How does an antibody grip a surface where flat, greasy patches sit right beside charged side chains? It has to cover the first without leaving the second buried and unpaired. Our case was an Asp23 family protein from Kroppenstedtia, with a cell envelope-related function. All structures and binding effects here were computed, and none was measured.

The target: MGAPEREVQGALEAAVAAAAANTEGIQKVTGCEVEVKSPESLVREGERAVTVRLKMVVEYGANIPEVGKRVAGGVRQTIFRISGWGLSEIVLEVEDVYLPDHTAEEGPEKG

The starting antibody Fv: VH: EVQLVESGGGLVKPGGSLKLSCAASGFTFSSFYMSWVRQSPEKRLEWVAEVDPDSDDTYYPDTLTGRFTISRDNAKNTLYLEMTSLRSEDTAMYYCASEVGRSSYWGQGTLVTVSA VL: DIVMTQSPSSLAVSVGEKVTMSCRSSQSLGSGGYLINLLAWFQQKPGQSPKMLIYWASKRASGVPDRFTGSGSGTDFTLTISSVQAEDLAVYYCKQDFLPQTFGGGTKLEIK

The predicted pose of the binder on its target:
Amino acid sequence: MGAPEREVQGALEAAVAAAAANTEGIQKVTGCEVEVKSPESLVREGERAVTVRLKMVVEYGANIPEVGKRVAGGVRQTIFRISGWGLSEIVLEVEDVYLPDHTAEEGPEKG
Amino acid sequence: EVQLVESGGGLVKPGGSLKLSCAASGFTFSSFYMSWVRQSPEKRLEWVAEVDPDSDDTYYPDTLTGRFTISRDNAKNTLYLEMTSLRSEDTAMYYCASEVGRSSYWGQGTLVTVSA
Amino acid sequence: DIVMTQSPSSLAVSVGEKVTMSCRSSQSLGSGGYLINLLAWFQQKPGQSPKMLIYWASKRASGVPDRFTGSGSGTDFTLTISSVQAEDLAVYYCKQDFLPQTFGGGTKLEIK
């Protein structure tokens, strides 16, 4: 994989993880993998060329399907703003549900 | 070649309404986020609205919420901006735009003048 | 909203001179460990729509001459034109790409 592809992919991974973590209903993101269609030089503007896998902990009582839709929307928008590419596929893996009795001082991240 | 051509601007009285159109060509319109950006007579640029490729979500600045509606028709490669309750401060050149991460495409604009 | 402040508001230079202009944001545009700053520079020539010169604070858009250089990070950004040409007469805007997107007030470059 060429150096320019790794630079953009790394920046996308950081931004996508942040977008997901700031989504209402997400307690934290524990994993983020982003793959860009190779070779990057052949990817056209607007092309759905990015796949994302996220591992997340959701807040207790969250509507998981609705949280998933919000995460996917924010991630898709973030990818487009940074790269000009579209999201081809997103896989959301809920690892755990956060128990609220440990959230007295510092609550979950805000979306 | 990417082309964005706005139309529908004109002179309107305060409280009036207008619907702007933007005809797009030279790219796969249904894959792009599309925006409206306006430029005041004082040359200030202000983002006005954005719509995602599938029309599932629209975005507006808080100051314009409820008065402006962005929409798109992907079958016709056309972006719209419906403006209601127009005020003199809405007088501006309205640009259709698409920002594609590392590229930015703008039309030539359509002038909206709100005057009694 | 993130406030973008540009300076100076205008300046005049001769062909061949170096020009530097500033853009400052009220919040970091690369916070959270981003390798990329979500800051773009635009050029608007008289009678034309804006054209992007720089994206991600420092990367030149396609077709933009090497004399245009973007730099800076966080909250402080600079556009430099190393040797101004007559065709560089324009207003230059910075824009941040978080939502809602916001523009600076512009720097007008005049050629003496």

Numbering runs sequentially along each chain. Residues marked heavy or light are the antibody's, and all others are the target's.

## Design 1

We began with heavy P53R and light Y34F, at positions with no steady target contact. Scoring them suggested poorer binding. No reliable pose emerged, so contacts could not explain why.

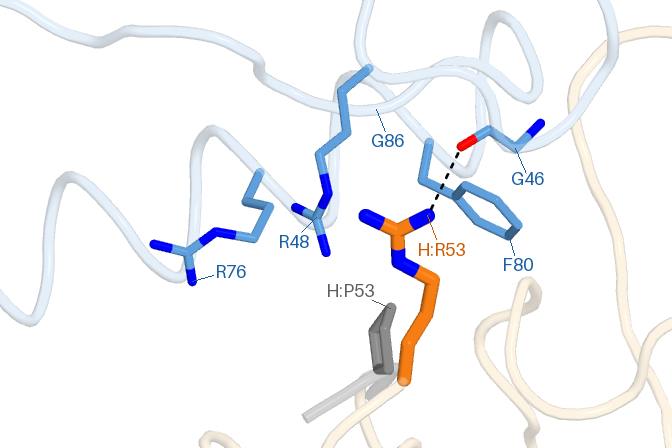
Heavy P53R near target R48, R76 and F80, with the old side chain gray, the new one orange and target residues blue. Dashes in these pictures mark polar contacts in a single prediction; the description keeps to bonds found in a majority of the models.

## Design 2

Heavy S31Q/D54Q replaced a serine resting on G46 and an aspartate paired with R48 and R76. This pair tended to worsen predicted binding. The pose was uncertain, though losing an acid beside two arginines may have hurt.

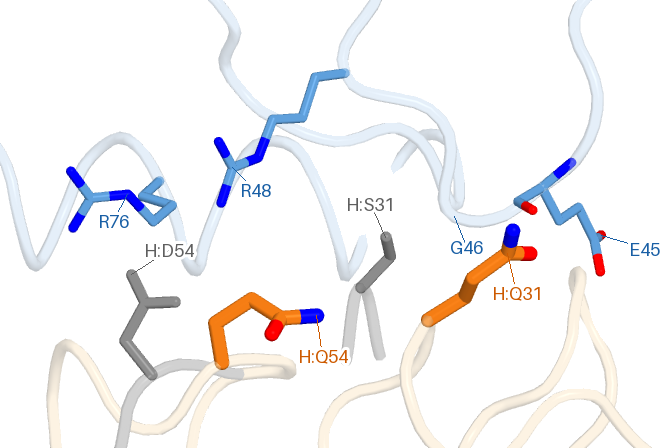
Heavy S31Q/D54Q near target G46, R48 and R76.

## Design 3

Next came heavy R102Q, where the arginine lay against W85, and light Y34S, at a position without steady contact. Once they were introduced, the modelled interaction weakened. Without a trustworthy pose, the cause stayed open.

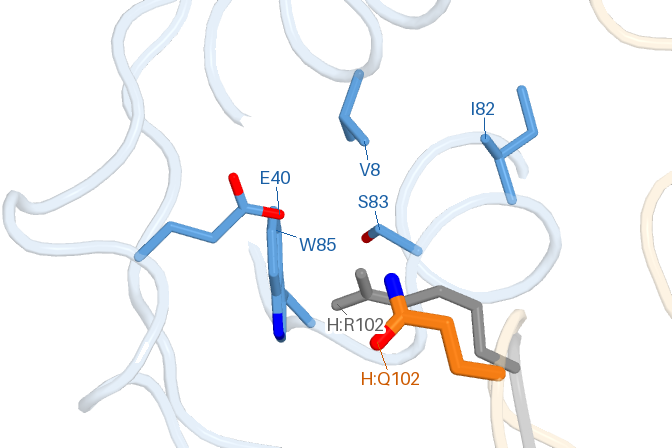
Heavy R102Q, laid onto the earlier pose, near target S83 and W85.

## Design 4

Heavy V100T changed a valine touching F80 and G84, and light L35S a leucine with no steady partner. Scoring suggested better binding, and this became the current lead. The threonine kept the valine's contacts, while the serine hydrogen-bonded to E7 through both backbone and side chain, plausibly anchoring CDR-L1.

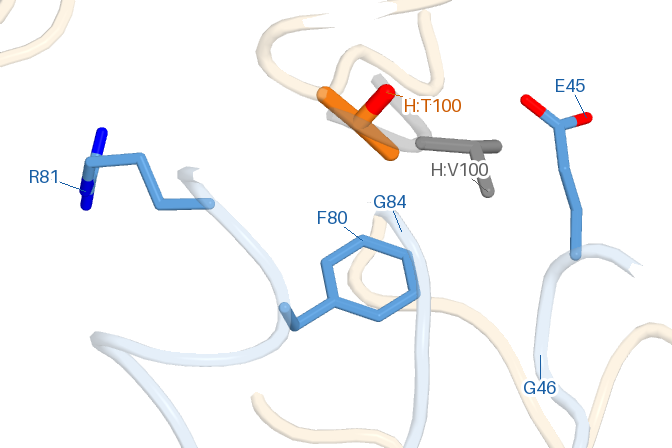
Heavy V100T near target E45, F80 and G84.

## Design 5

Consider heavy F32L/D54A/Y59S/Y105V. The old residues touched, in order, the E45/G46/F80 patch, R76, Q77 and E45. Predicted binding fell below the current lead's. The pose shifted, and the salt bridge to R76 and a hydrogen bond to E45 vanished, so the smaller side chains probably gave up too much together.

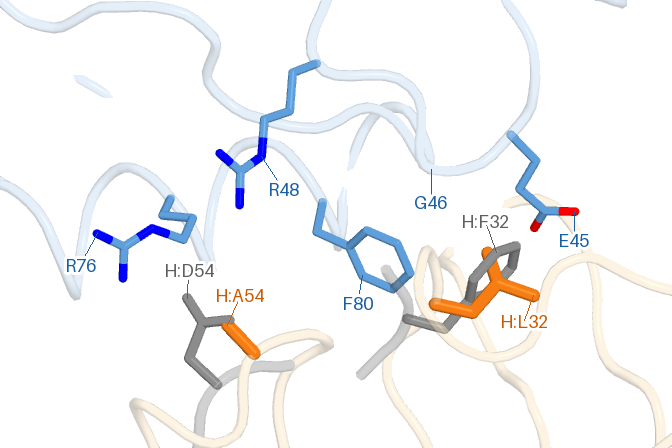
Heavy F32L/D54A near target E45, R76 and F80.

## Design 6

Heavy Y33S/Y59I altered two tyrosines on Q77, while light W56L/D97E altered residues hydrogen-bonded to I82 and R81. With these introduced, the modelled interaction persisted about unaltered. In a shifted pose, light E97 formed a salt bridge with R81, perhaps offsetting the lost hydrogen bonds.

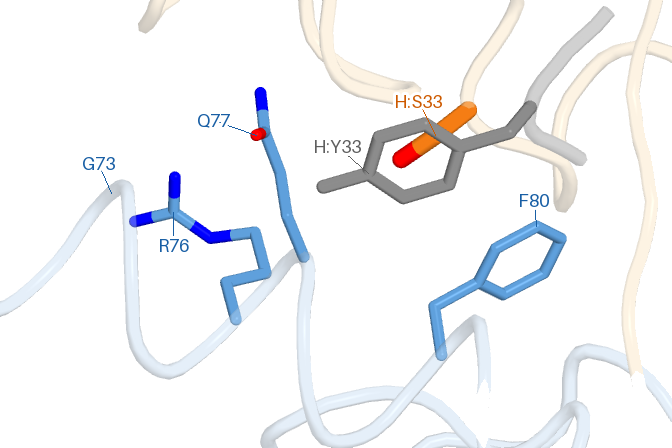
Heavy Y33S near target Q77 and F80.

## Design 7

Heavy E50N/D56W came with light S31D/Q101K. Heavy E50 had bonded to Q77 and R81, heavy D56 grazed R76, light S31 touched A11, and light Q101 bonded to R81. Scoring suggested poorer binding. The tryptophan reached K69, but both bonds to R81 disappeared. Removing an acid and adding a lysine likely suited that arginine badly.

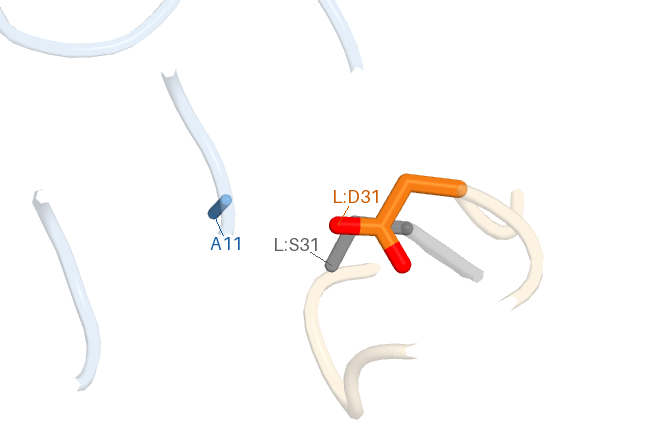
Light S31D beside target A11.

## Design 8

Now take heavy S103R with light Y34S/D97E/P100G. Heavy S103 had hydrogen-bonded to E45, light Y34 covered E7, G10 and A11, light D97 held R81, and light P100 had no steady contact. Predicted binding improved greatly, giving a new current lead.

Heavy R103 formed a salt bridge with E45, and light S34 added hydrogen bonds to E7 while keeping the tyrosine's contacts. Light E97 retained a backbone bond to R81, which light G100 only brushed. Better pairing of the two target glutamates may explain the gain, but no single mutation could claim it.

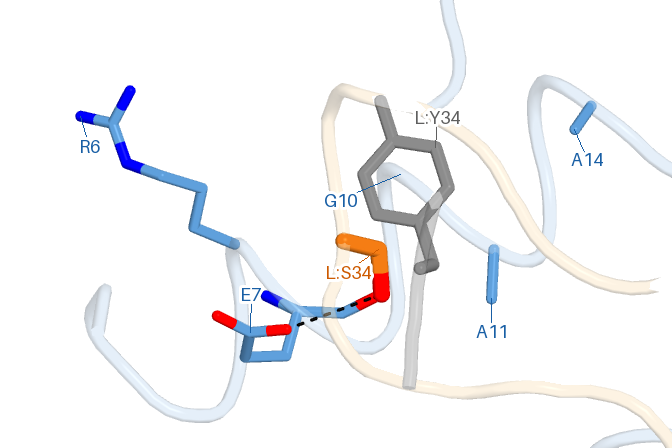
Light Y34S near target E7, G10 and A11.

## Design 9

Light S34R/S35R replaced the two serines bonded to E7. Once the arginines were in, the modelled interaction weakened. Both scarcely reached E7, suggesting that opposite charge could not substitute for short, well-placed hydrogen bonds.

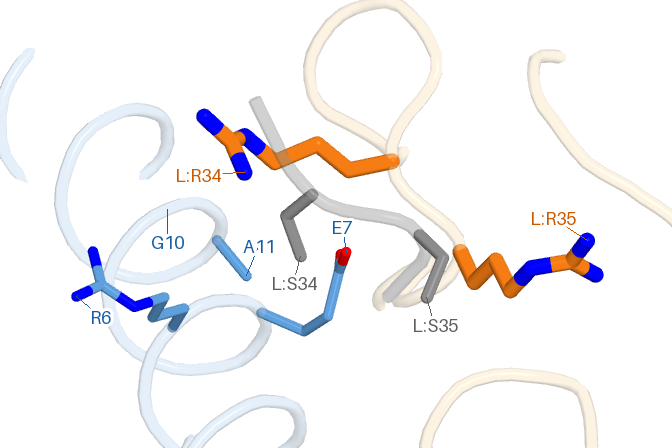
Light S34R/S35R near target E7 and A11.

## Design 10

Heavy D52H/E99D/T100K and light S34G changed residues that, respectively, paired with R76, grazed F80, contacted E45 and F80, and bonded to E7. Scoring suggested far poorer binding. No dependable pose remained, so blaming the loss of those polar partners would be a guess.

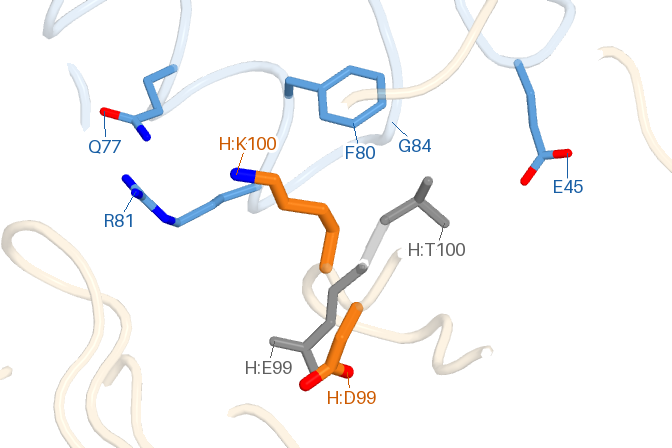
Heavy E99D/T100K near target E45, F80 and R81.

## Design 11

Consider heavy Y59M, at a tyrosine contacting G73 and Q77, with light L38I, at a leucine against I82. These tended to leave predicted binding alone. Methionine kept Q77 and isoleucine kept I82, so the tyrosine's hydrogen bond to the G73 backbone seemed dispensable.

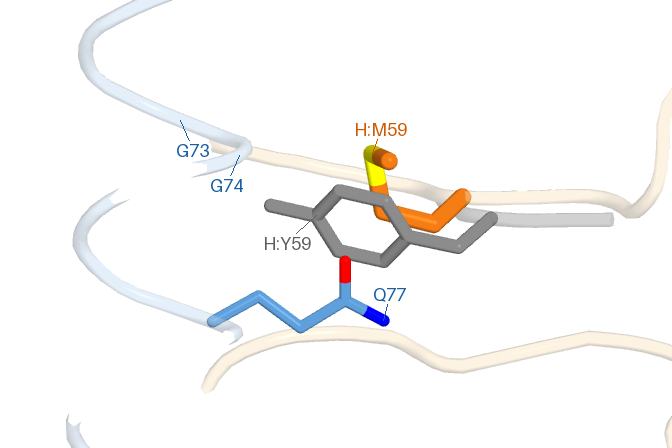
Heavy Y59M near target G73 and Q77.

## Design 12

Heavy F32L changed a ring lying on E45, and light G33K a glycine skimming R6 and G10. With both introduced, the modelled interaction strengthened, and this became the current lead. The leucine settled on F80 and the lysine formed a salt bridge with E13. Each found a chemically fitting partner, and either could have helped.

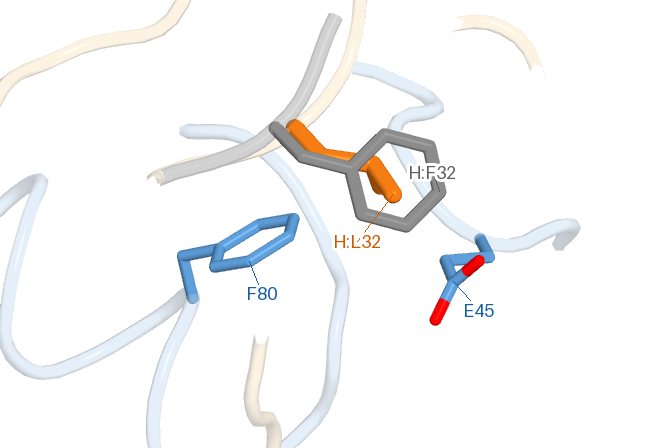
Heavy F32L near target E45 and F80.

## Design 13

Light S35K/I36V replaced a serine bonded to E7 and an isoleucine against E7, V8 and A11. Scoring suggested roughly unchanged binding. Valine kept those contacts, but the lysine found no partner and light S34 lost one bond to E7. A new salt bridge from light K59 to E7 may have compensated.

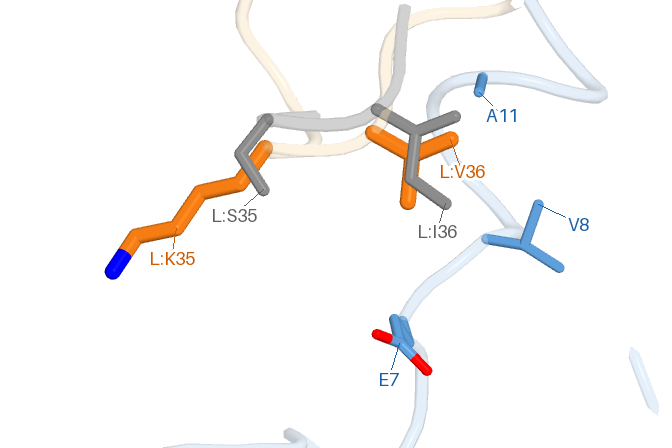
Light S35K/I36V near target E7, V8 and A11.

## Design 14

In light L99W/Q101L, the old leucine touched A18 and N22, and the glutamine touched R81. The pair tended to worsen predicted binding. Those contacts survived and the tryptophan added A19, so the contacts offered no clear explanation.

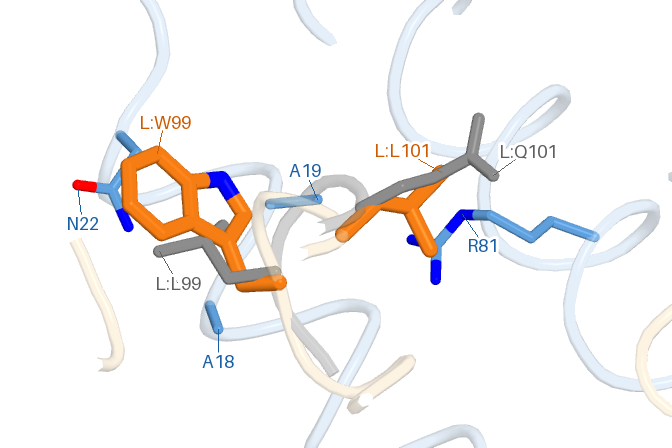
Light L99W/Q101L near target A18, A19, N22 and R81.

## Design 15

Heavy Y33D/T100N altered a tyrosine on Q77 and F80 and a threonine on F80 and G84. Afterwards, the modelled interaction stayed much the same. The aspartate paired with R76 as heavy D57 let go, and the asparagine bonded to E45 and the G84 backbone. Apparently contacts were traded with little net gain.

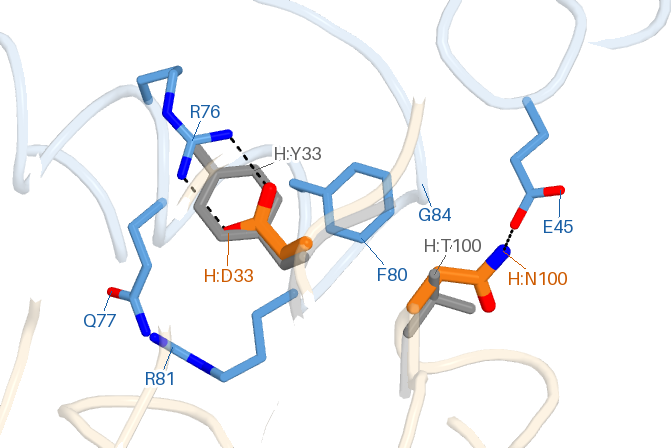
Heavy Y33D/T100N near target E45, R76, F80 and G84.

## Design 16

Heavy L32A/Y33G/G101S/R103Q changed two residues covering F80, a glycine bonded to the R81 backbone, and the arginine paired with E45. Scoring suggested poorer binding. The serine gained a bond to I82, but light W56 lost its own. Uncovering F80 and breaking the E45 salt bridge were the likely costs.

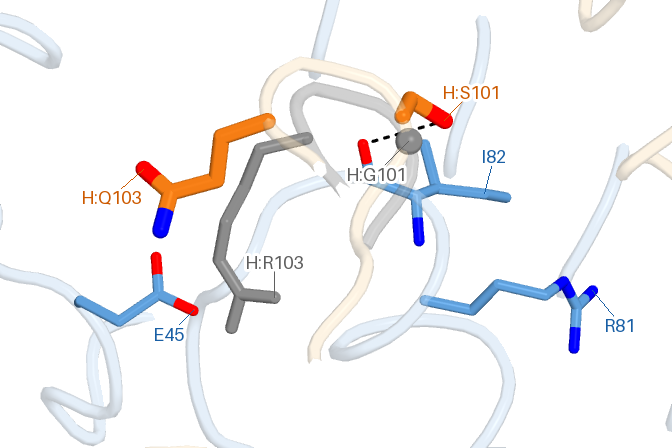
Heavy G101S/R103Q near target E45, R81 and I82.

## Design 17

Consider heavy T100D, at the threonine on F80 and G84, with light S35V, at a serine bonded to E7. Predicted binding worsened. The aspartate kept its packing but put negative charge near E45, while valine touched E7 without hydrogen bonding. Repulsion was a plausible culprit, since neutral asparagine had been tolerated at heavy 100.

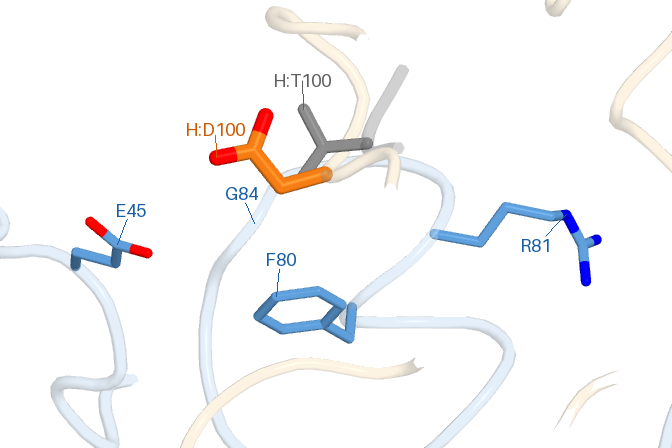
Heavy T100D near target E45, F80 and G84.

## What the predictions favored

Design 12 was the best overall, with a confidently modelled interface and far better predicted binding than the start. It carried heavy F32L/V100T/S103R and light G33K/Y34S/L35S/D97E/P100G.

Its sequence: VH: EVQLVESGGGLVKPGGSLKLSCAASGFTFSSLYMSWVRQSPEKRLEWVAEVDPDSDDTYYPDTLTGRFTISRDNAKNTLYLEMTSLRSEDTAMYYCASETGRRSYWGQGTLVTVSA VL: DIVMTQSPSSLAVSVGEKVTMSCRSSQSLGSGKSSINLLAWFQQKPGQSPKMLIYWASKRASGVPDRFTGSGSGTDFTLTISSVQAEDLAVYYCKQEFLGQTFGGGTKLEIK

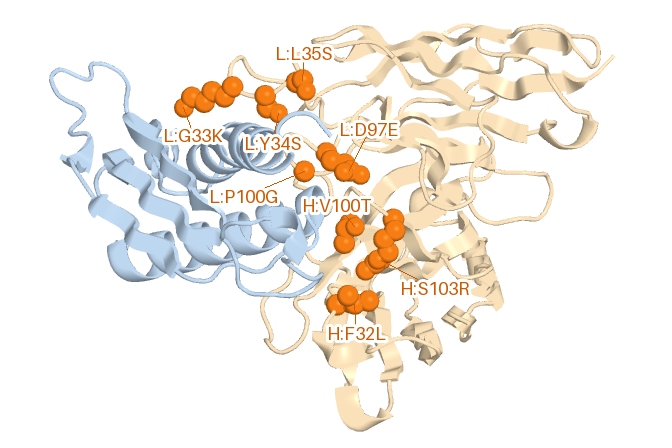
The final complex, with the target pale blue, the antibody pale orange and side chains that differ from the start as orange spheres.

So what did this target want? The predictions favored partners for its glutamates: arginine at heavy 103 for E45, lysine at light 33 for E13, and small hydrogen-bonding residues at light 34 and 35 for E7, although light 35 had some latitude. They favored covering F80 with leucine at heavy 32, tyrosine at heavy 33 and a compact, neutral residue at heavy 100.

Around these, the best model kept acids at heavy 50 and 57 facing Q77 and R76, heavy G101 on the R81 backbone, and heavy R102 on W85. Hydrophobic side chains at light 36, 38, 56, 98 and 99 covered V8, I82 and the helical alanines.

The predictions disfavored designs that put charge at heavy 100, placed arginines at both light 34 and 35, uncovered F80 or stripped R81 of its partners. Because mutations always came in groups, these preferences remained inferences.